Biochemist: The target is an ACT domain-containing protein from Alphaproteobacteria, possibly just one domain of it, and the binder is a nanobody.

Target sequence: MATSNTNTGEAGTPENDGAPPVACFSVLTEADPSAVPRVLEIFALRDLIPSQIHVTRSGGDNVRAPESELTIDVQVSGVGRDASEAIARKLRAIICVHSVLTSERQPHSSL

Starting nanobody: QVQLQESGGGLVQPGGSLRLSCAASGTIVSLVIMGWYRQAPGKERELVASIGPSGSTDYAESVEGRFTISRDNVKNTLYLQMNSLKPEDTAMYYCRDLRTRSWGQGTQVTVSS

This is the structural model for those sequences.
């Protein structure tokens, strides 16, 4: 099935540099020991190797552990819009996940 | 090192069912991401189904609801149950350990109409 007249919300310029865009996922979770492995498994099950993974814990310490949160930022190249939406749906289905934001960035900032 | 032996392919009518098997050695199917790929004539290999150590699965949209990936940890064997087969499912099917990028020999599935 060739590309149809799809209405993309992204303002990418795929013909300008030839490099594929980077799909970015920002996953907000409870500070659950299983959260990071479960989030990353979603990408592994699709045979994807993220280019960057950043995990930050905020909002708590040992005394306030139930109130703390994790932000798990995953970047992966070569993932189309349909695949990104499917990944986001799977991530949102994980019990400890509060929200998933998706975005797309250009691989070259100096261009 | 990692060796994968697919079996269970064959000729089947549309709407029929087949169960593919993949006997593995050199890897433990319950500790890695395992997957089934297929390659139809003139097309690239595509990931059809995968299963991870947690038991979580993922499926290509074209097969979801019809195919089921599973494993037998005692026999160290991966399975793909294929129901409601369609002519477009005709392909060579490969078992794979996604970690090592090892491929099996493949088993042919032909759905004739």
């Amino acid at each position: 099935m060739a590309t149809s007249n799809t209405n993309t919300g992204e303002a990418g310029t795929p013909e300008n540099d030839g490099a594929p865009p980077v799909a970015c996922f920002s996953v907000l979770t409870e500070a659950d020991p299983s959260a990071v492995p479960r989030v990353l498994e979603i990408f592994a099950l699709r045979d994807l190797i993220p280019s960057q993974i950043h995990v930050t814990r905020s909002g708590g310490d040992n005394v306030r552990a139930p109130e703390s949160e994790l932000t798990i930022d995953v970047q992966v190249s070569g993932v189309g819009r349909d695949a990104s939406e499917a990944i986001a749906r799977k991530l949102r289905a994980i019990i400890c996940v509060h929200s998933v934001l998706t975005s797309e960035r250009q691989p070259h900032s100096s261009l | 090192q990692v060796q994968l032996q697919e079996s269970g392919g064959g000729l089947v009518q549309p709407g029929g069912s087949l169960r593919l098997s993949c006997a593995a050695s050199g890897t433990i199917v319950s500790l890695v991401i395992m997957g089934w790929y297929r390659q139809a004539p003139g097309k690239e290999r595509e990931l059809v189904a995968s299963i991870g150590p947690s038991g979580s699965t993922d499926y290509a949209e074209s097969v979801e609801g019809r195919f089921t990936i599973s494993r037998d940890n005692v026999k160290n064997t991966l399975y793909l149950q294929m129901n409601s087969l369609k002519p477009e499912d005709t392909a060579m099917y490969y078992c794979r350990d996604l970690r090592t990028r090892s491929w099996g020999q493949g088993t042919q599935v032909t759905v004739s109409s």

Where does the nanobody sit?

Structural biologist: On a mostly helical patch, where the target's nonpolar Ala44 and Leu45 lie among charged Glu41, Arg46, Lys90 and a loop residue, Asp47. Numbering is sequential along each chain, with no antibody scheme. Every structure and outcome here is a computed prediction, with no laboratory measurement behind it. Each mutant is built on, and compared with, the best design so far, called the reference.

Biochemist: The binder's Ser50, in CDR2, rests against target Leu45 and hydrogen-bonds to its backbone. True or false: Ser50Trp changes binding very little.

Structural biologist: False; predicted binding deteriorates sharply. No reliable binding arrangement emerges. Tryptophan removes the bonding hydroxyl and is probably too bulky to fit.

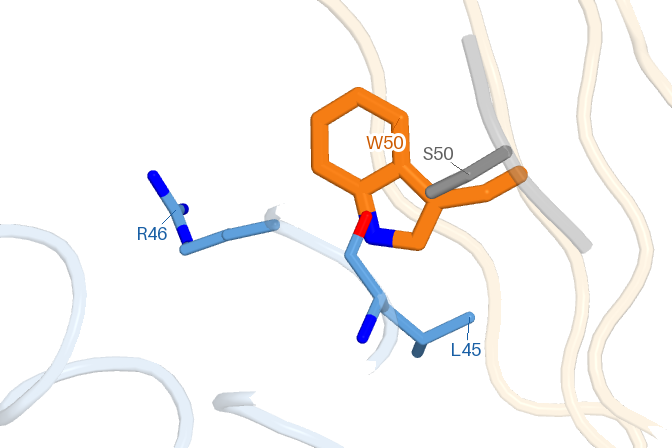
Ser50Trp near target Leu45 and Arg46, with the old side chain gray, the new one orange and target residues blue. Each close-up shows one of several predicted models, with close polar atoms joined by dashes; some don't hold up in repeat predictions, and the text doesn't count them.

Biochemist: Gly52 in CDR2 only grazes target Glu41 and Leu45. Does Gly52Lys disrupt association?

Structural biologist: Yes, predicted association is severely disrupted, and the nanobody's placement becomes uncertain. Having no side chain may let glycine approach the helix where lysine cannot.

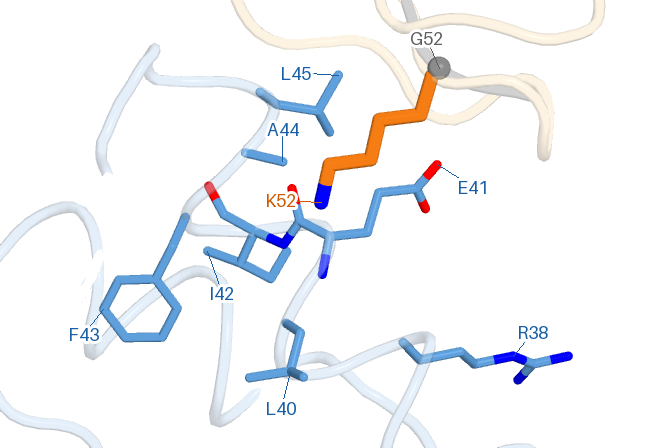
Gly52Lys laid onto the earlier design's pose, near target Glu41, Ala44 and Leu45.

Biochemist: Its neighbour Pro53 brushes target Glu41. Is Pro53Tyr likely to hurt the interaction?

Structural biologist: No, the predicted interaction stays about the same. Tyrosine hydrogen-bonds to Glu41 through its backbone, so the ring seems to add little. The reference keeps proline.

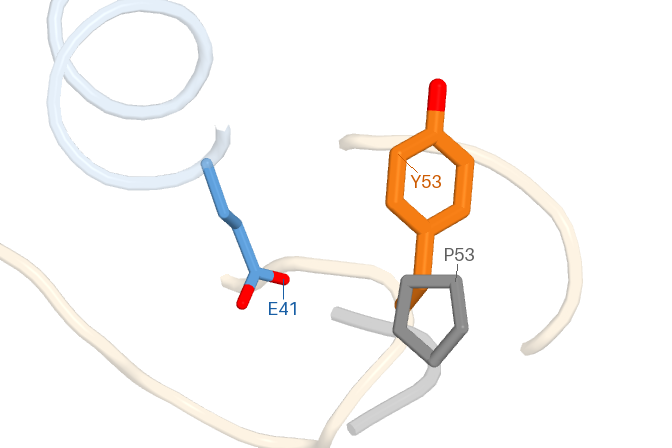
Pro53Tyr beside target Glu41.

Biochemist: Asp58 in CDR2 lies against target Arg46 and forms salt bridges with it and Lys90. True or false: Asp58Leu makes little difference.

Structural biologist: False; modelled binding weakens. There is no dependable structure to inspect, but a nonpolar side chain cannot pair with those positive charges, which probably explains the loss.

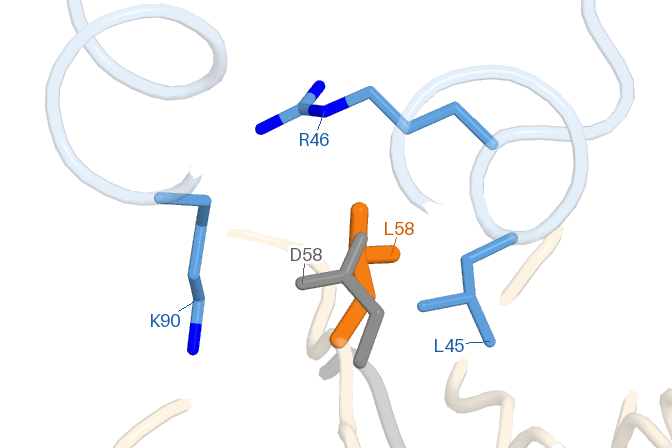
Asp58Leu with target Leu45, Arg46 and Lys90.

Biochemist: In CDR3, Leu98 leans on target Asp47. Does Leu98Phe disrupt association?

Structural biologist: No, association is predicted to improve. Phenylalanine touches target Leu45 as well as Asp47, and the binder's framework Glu61 gains a salt bridge with target Arg89. The broader ring may cover the nonpolar patch better. This mutant becomes the reference.

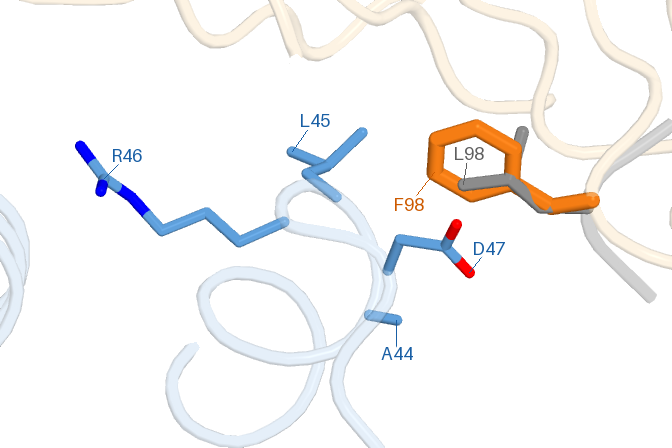
Leu98Phe with target Ala44, Leu45, Arg46 and Asp47.

Biochemist: Back at binder Ser50, with its hydrogen bond to the target's Leu45 backbone, is Ser50Ile likely to hurt?

Structural biologist: Yes, it is predicted to hurt badly, leaving no well-defined complex. Isoleucine might seem a good partner for leucine, but it lacks the hydroxyl and its branch probably crowds the helix.

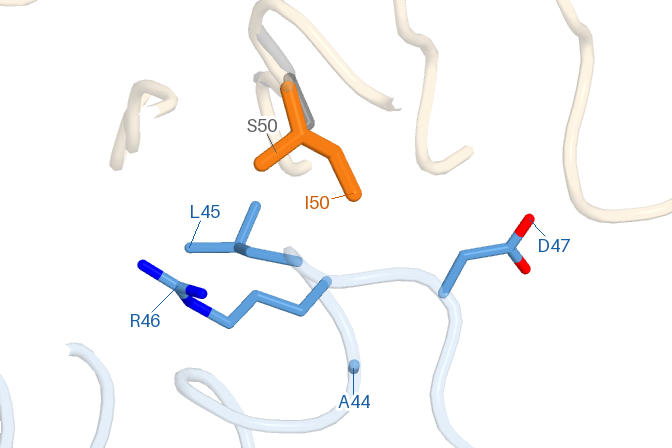
Ser50Ile laid onto the earlier design's pose, near target Ala44, Leu45, Arg46 and Asp47.

Biochemist: True or false: Ser50Gly, removing that side chain from beside target Leu45, changes binding very little.

Structural biologist: False; computed binding deteriorates. Glycine hardly reaches Leu45 and the hydrogen bond is gone, although binder Asp58 gains packing against target Lys90. Since glycine adds no bulk, serine's own contacts appear to matter.

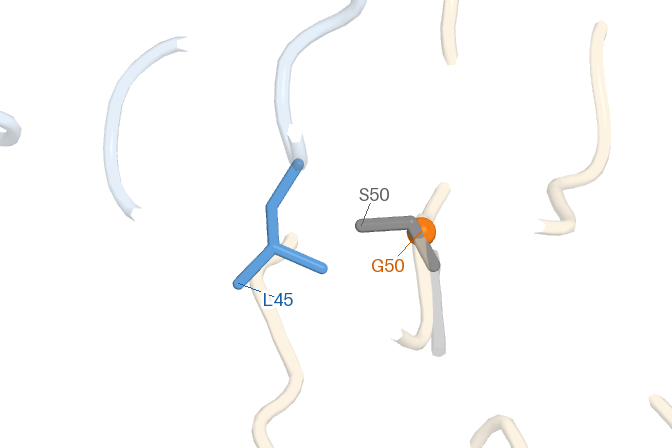
Ser50Gly beside target Leu45.

Biochemist: Does Ser50Val, at that same contact with target Leu45, disrupt association?

Structural biologist: Yes, severely in the prediction, which cannot place the nanobody confidently. Even this small branched residue may be too wide. Together, these mutants suggest that losing the hydroxyl is costly and adding bulk makes it worse.

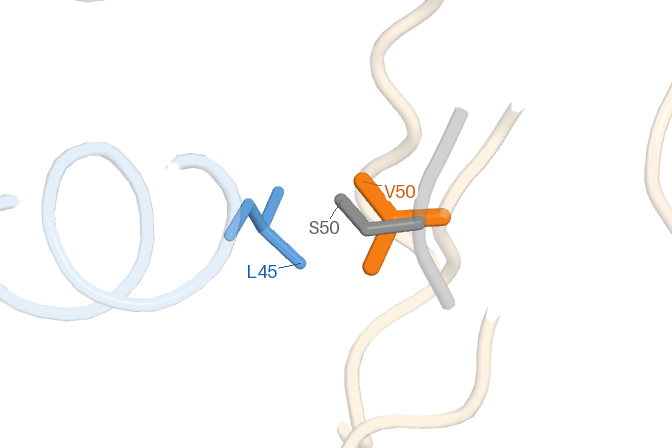
Ser50Val beside target Leu45.

Biochemist: In the reference, binder Asp58 touches target Leu45 and Arg46 and pairs with the charges of Arg46 and Lys90. Is Asp58Lys likely to hurt?

Structural biologist: Yes, a large loss is expected. No trustworthy arrangement is found, plausibly because lysine brings a positive charge up to two others, turning attraction into repulsion.

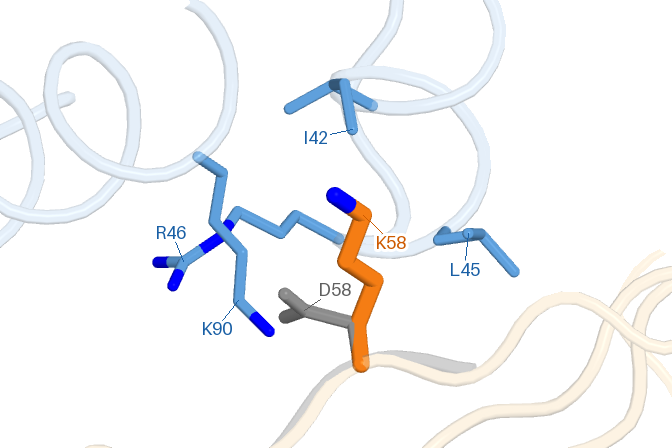
Asp58Lys laid onto the earlier design's pose, near target Leu45, Arg46 and Lys90.

Biochemist: True or false: Asp58Gln, offering target Arg46 and Lys90 a neutral amide in place of the acid, changes little.

Structural biologist: False; predicted binding declines. Glutamine still lies against target Leu45 and Arg46, but both salt bridges vanish. Polarity apparently cannot substitute for charge.

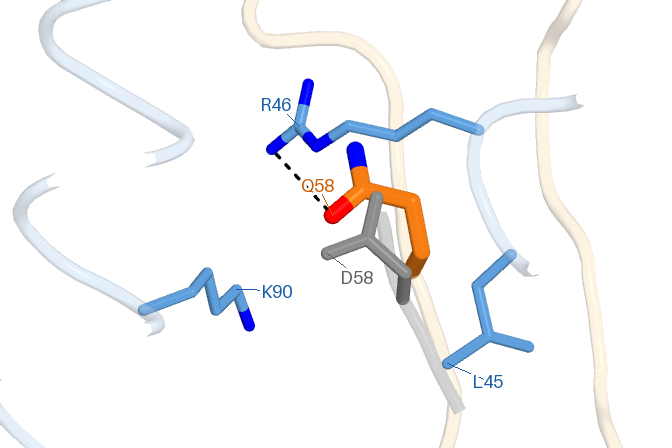
Asp58Gln with target Leu45, Arg46 and Lys90.

Biochemist: Asp58Glu keeps the charge that pairs with those two target residues. Does it disrupt association?

Structural biologist: Yes, modelled association weakens. Glutamate touches target Leu45, Arg46 and Lys90, but forms a salt bridge only with Arg46. Its extra methylene probably positions the carboxylate less well, so length seems to matter alongside charge.

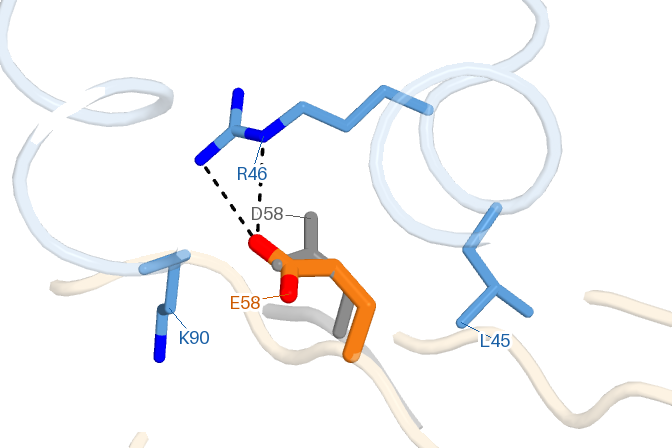
Asp58Glu with target Leu45, Arg46 and Lys90.

Biochemist: Ile51 in CDR2 makes only glancing contact with target Leu45. Is Ile51Met likely to hurt?

Structural biologist: No, the computed interaction is essentially unchanged. Methionine's contact is just as marginal, suggesting that neither side chain contributes much to the interface. Isoleucine stays.

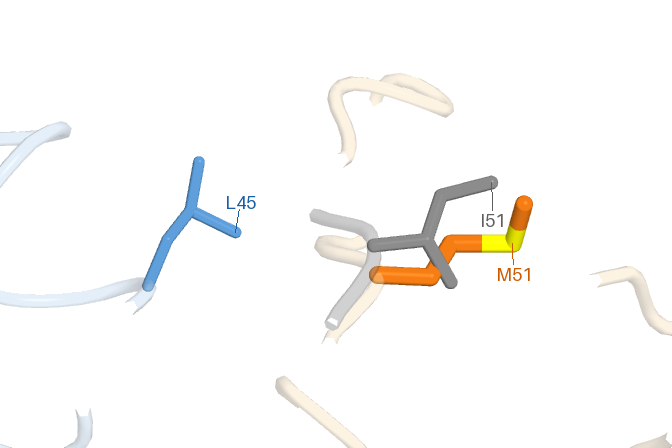
Ile51Met beside target Leu45.

Biochemist: Ser54 in CDR2 hydrogen-bonds to target Glu41. True or false: Ser54Leu changes binding very little.

Structural biologist: False; predicted binding improves. Leucine settles against target Pro37, Arg38 and Glu41, with backbone hydrogen bonds to the latter two. Binder Ser56 adds packing and a backbone hydrogen bond to Glu41, and binder Arg101 pairs with target Asp47. Meanwhile, binder Tyr37 loses its hydrogen bond to Asp47, and binder Asp58 and Glu61 lose their salt bridges to target Lys90 and Arg89, respectively. Covering proline and the hydrocarbon stems of the charged residues may outweigh those losses. This is the new reference.

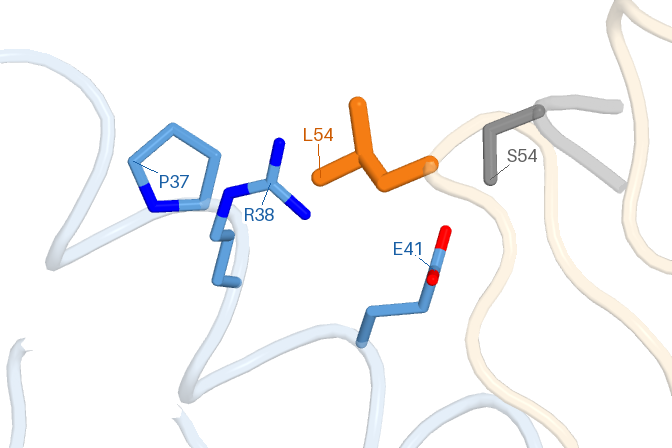
Ser54Leu with target Pro37, Arg38 and Glu41.

Biochemist: Ser56 in CDR2 now holds target Glu41 through packing and both backbone and side-chain hydrogen bonds. Does Ser56Asp disrupt association?

Structural biologist: Yes, association is predicted to suffer. Aspartate gains a salt bridge with target Arg38, but loses those hydrogen bonds and puts a negative charge beside Glu41. Binder Leu54 loses its contact with target Pro37 and its backbone bond to Glu41, and binder Asp58 slips off target Leu45. The binder's Tyr37 and Asp58 regain their links to target Asp47 and Lys90, but that apparently cannot offset the repulsion and looser CDR2 fit.

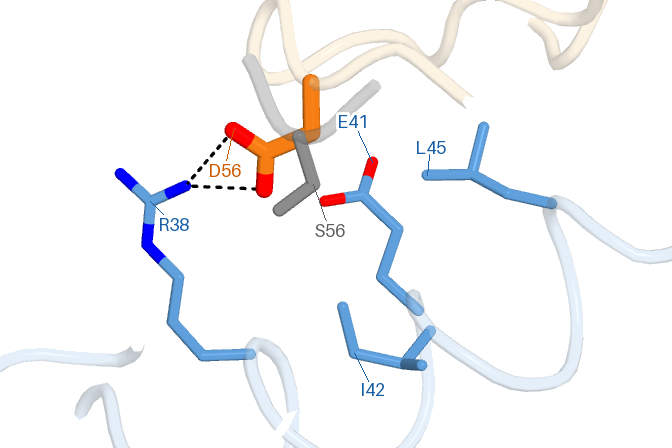
Ser56Asp with target Arg38, Glu41, Ile42 and Leu45.

Biochemist: In CDR1, Ile33 sits against target Ala44 and Leu45. Is Ile33Val likely to hurt?

Structural biologist: No, it is actually predicted to help. Valine keeps both contacts, and the salt bridge from binder Glu61 to target Arg89 returns. The smaller side chain may let the nanobody seat better, though the local contacts do not explain the gain. Valine joins the reference.

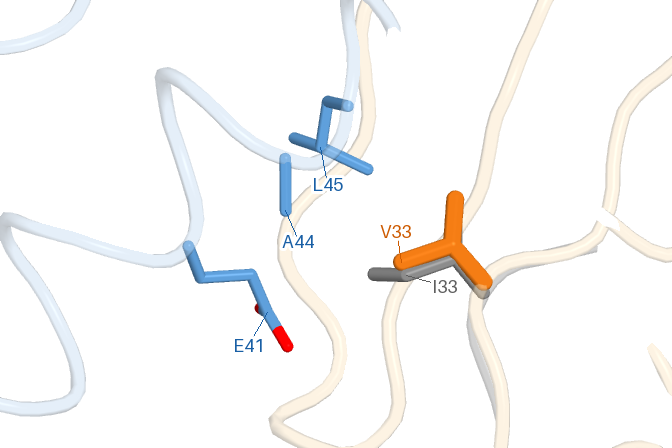
Ile33Val with target Glu41, Ala44 and Leu45.

Biochemist: Binder Asp58 now touches target Leu45 and forms a salt bridge with Arg46 alone. True or false: Asp58Ser makes little difference.

Structural biologist: False; modelled binding deteriorates. Serine keeps the Leu45 contact but loses the salt bridge, and binder Glu61 parts from target Arg89. The acid seems valuable even without Lys90 as a partner.

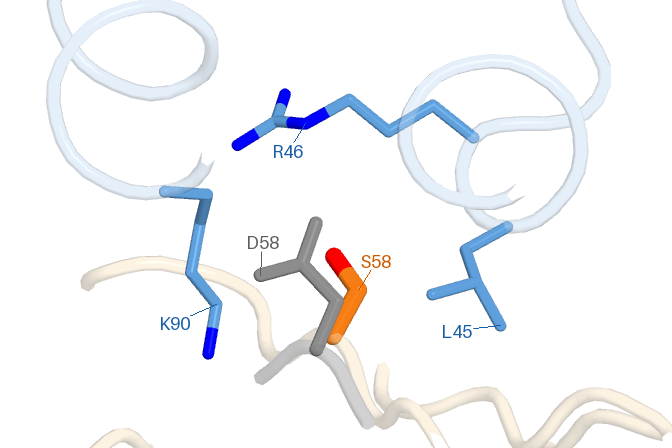
Asp58Ser with target Leu45, Arg46 and Lys90.

Biochemist: Ile28 in CDR1 has no consistent contact with the target. Does Ile28Asp disrupt association?

Structural biologist: No, predicted association is about the same. Aspartate finds no lasting partner either, presumably being too far from the interface. The mutation is not carried forward.

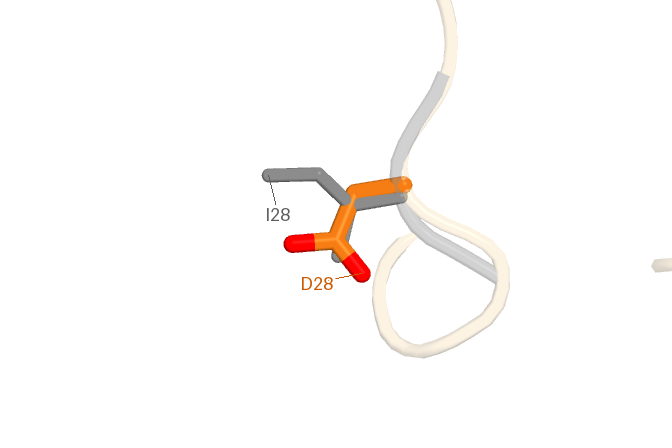
Ile28Asp, with no target residue close enough to be drawn.

Biochemist: Binder Leu54 covers target Pro37, Arg38 and Glu41, with a backbone hydrogen bond to Glu41. Is Leu54Phe likely to hurt?

Structural biologist: Yes, the interaction is expected to weaken. Phenylalanine keeps the Pro37 and Glu41 contacts, including the hydrogen bond, but no longer lies against Arg38, and binder Glu61 loses its bridge to target Arg89. A flat, rigid ring probably follows this surface less well than leucine does.

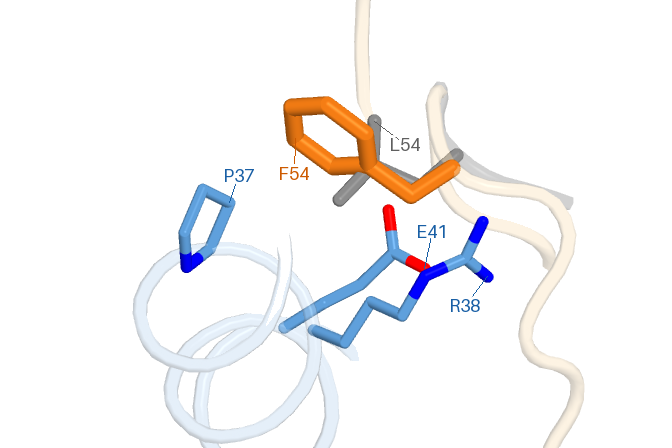
Leu54Phe with target Pro37, Arg38 and Glu41.

Biochemist: Which design comes out best overall?

Structural biologist: The one carrying Leu98Phe, Ser54Leu and Ile33Val. It is predicted to bind far better than the starting nanobody, and its interface is modelled with confidence.

Final nanobody: QVQLQESGGGLVQPGGSLRLSCAASGTIVSLVVMGWYRQAPGKERELVASIGPLGSTDYAESVEGRFTISRDNVKNTLYLQMNSLKPEDTAMYYCRDFRTRSWGQGTQVTVSS

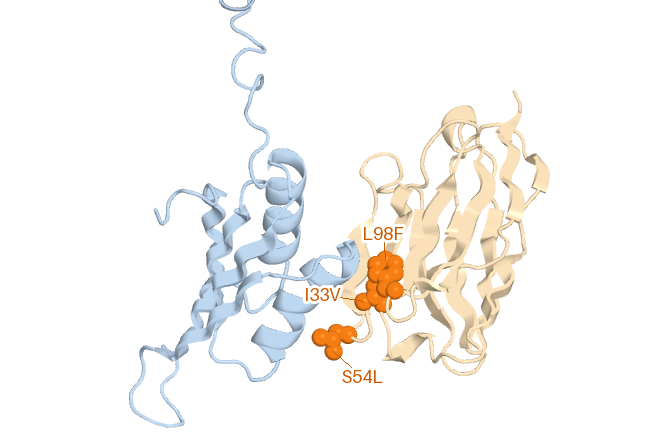
The whole final complex, with the target pale blue, the binder pale orange and the side chains that differ from the start as orange spheres.

Biochemist: So what does this target want from a binder?

Structural biologist: The predictions favor a closely fitted CDR2. Binder position 50 does best with serine, small enough to sit against target Leu45 while bonding to its backbone, and position 52 seems to need glycine's compactness. Position 54 prefers leucine to serine or phenylalanine for covering target Pro37, Arg38 and Glu41. Position 56 suits a neutral hydrogen-bond donor facing Glu41, and position 58 wants aspartate's charge and short reach opposite target Arg46.

Around that core, they favor a compact valine at binder position 33, against target Ala44 and Leu45, and an aromatic ring at 98, which in the final model rests on target Asp47. That model also has salt bridges from binder Arg96 and Glu61 to target Asp47 and Arg89, respectively, and a backbone hydrogen bond from binder Thr57 to target Lys90, though no mutant tests these directly. The mutations tried at binder positions 28, 51 and 53 make little predicted difference.

The predictions argue against added bulk or a missing hydroxyl at 50, lysine at 52, phenylalanine at 54, an acid at 56, and removing, extending or especially reversing the negative charge at 58.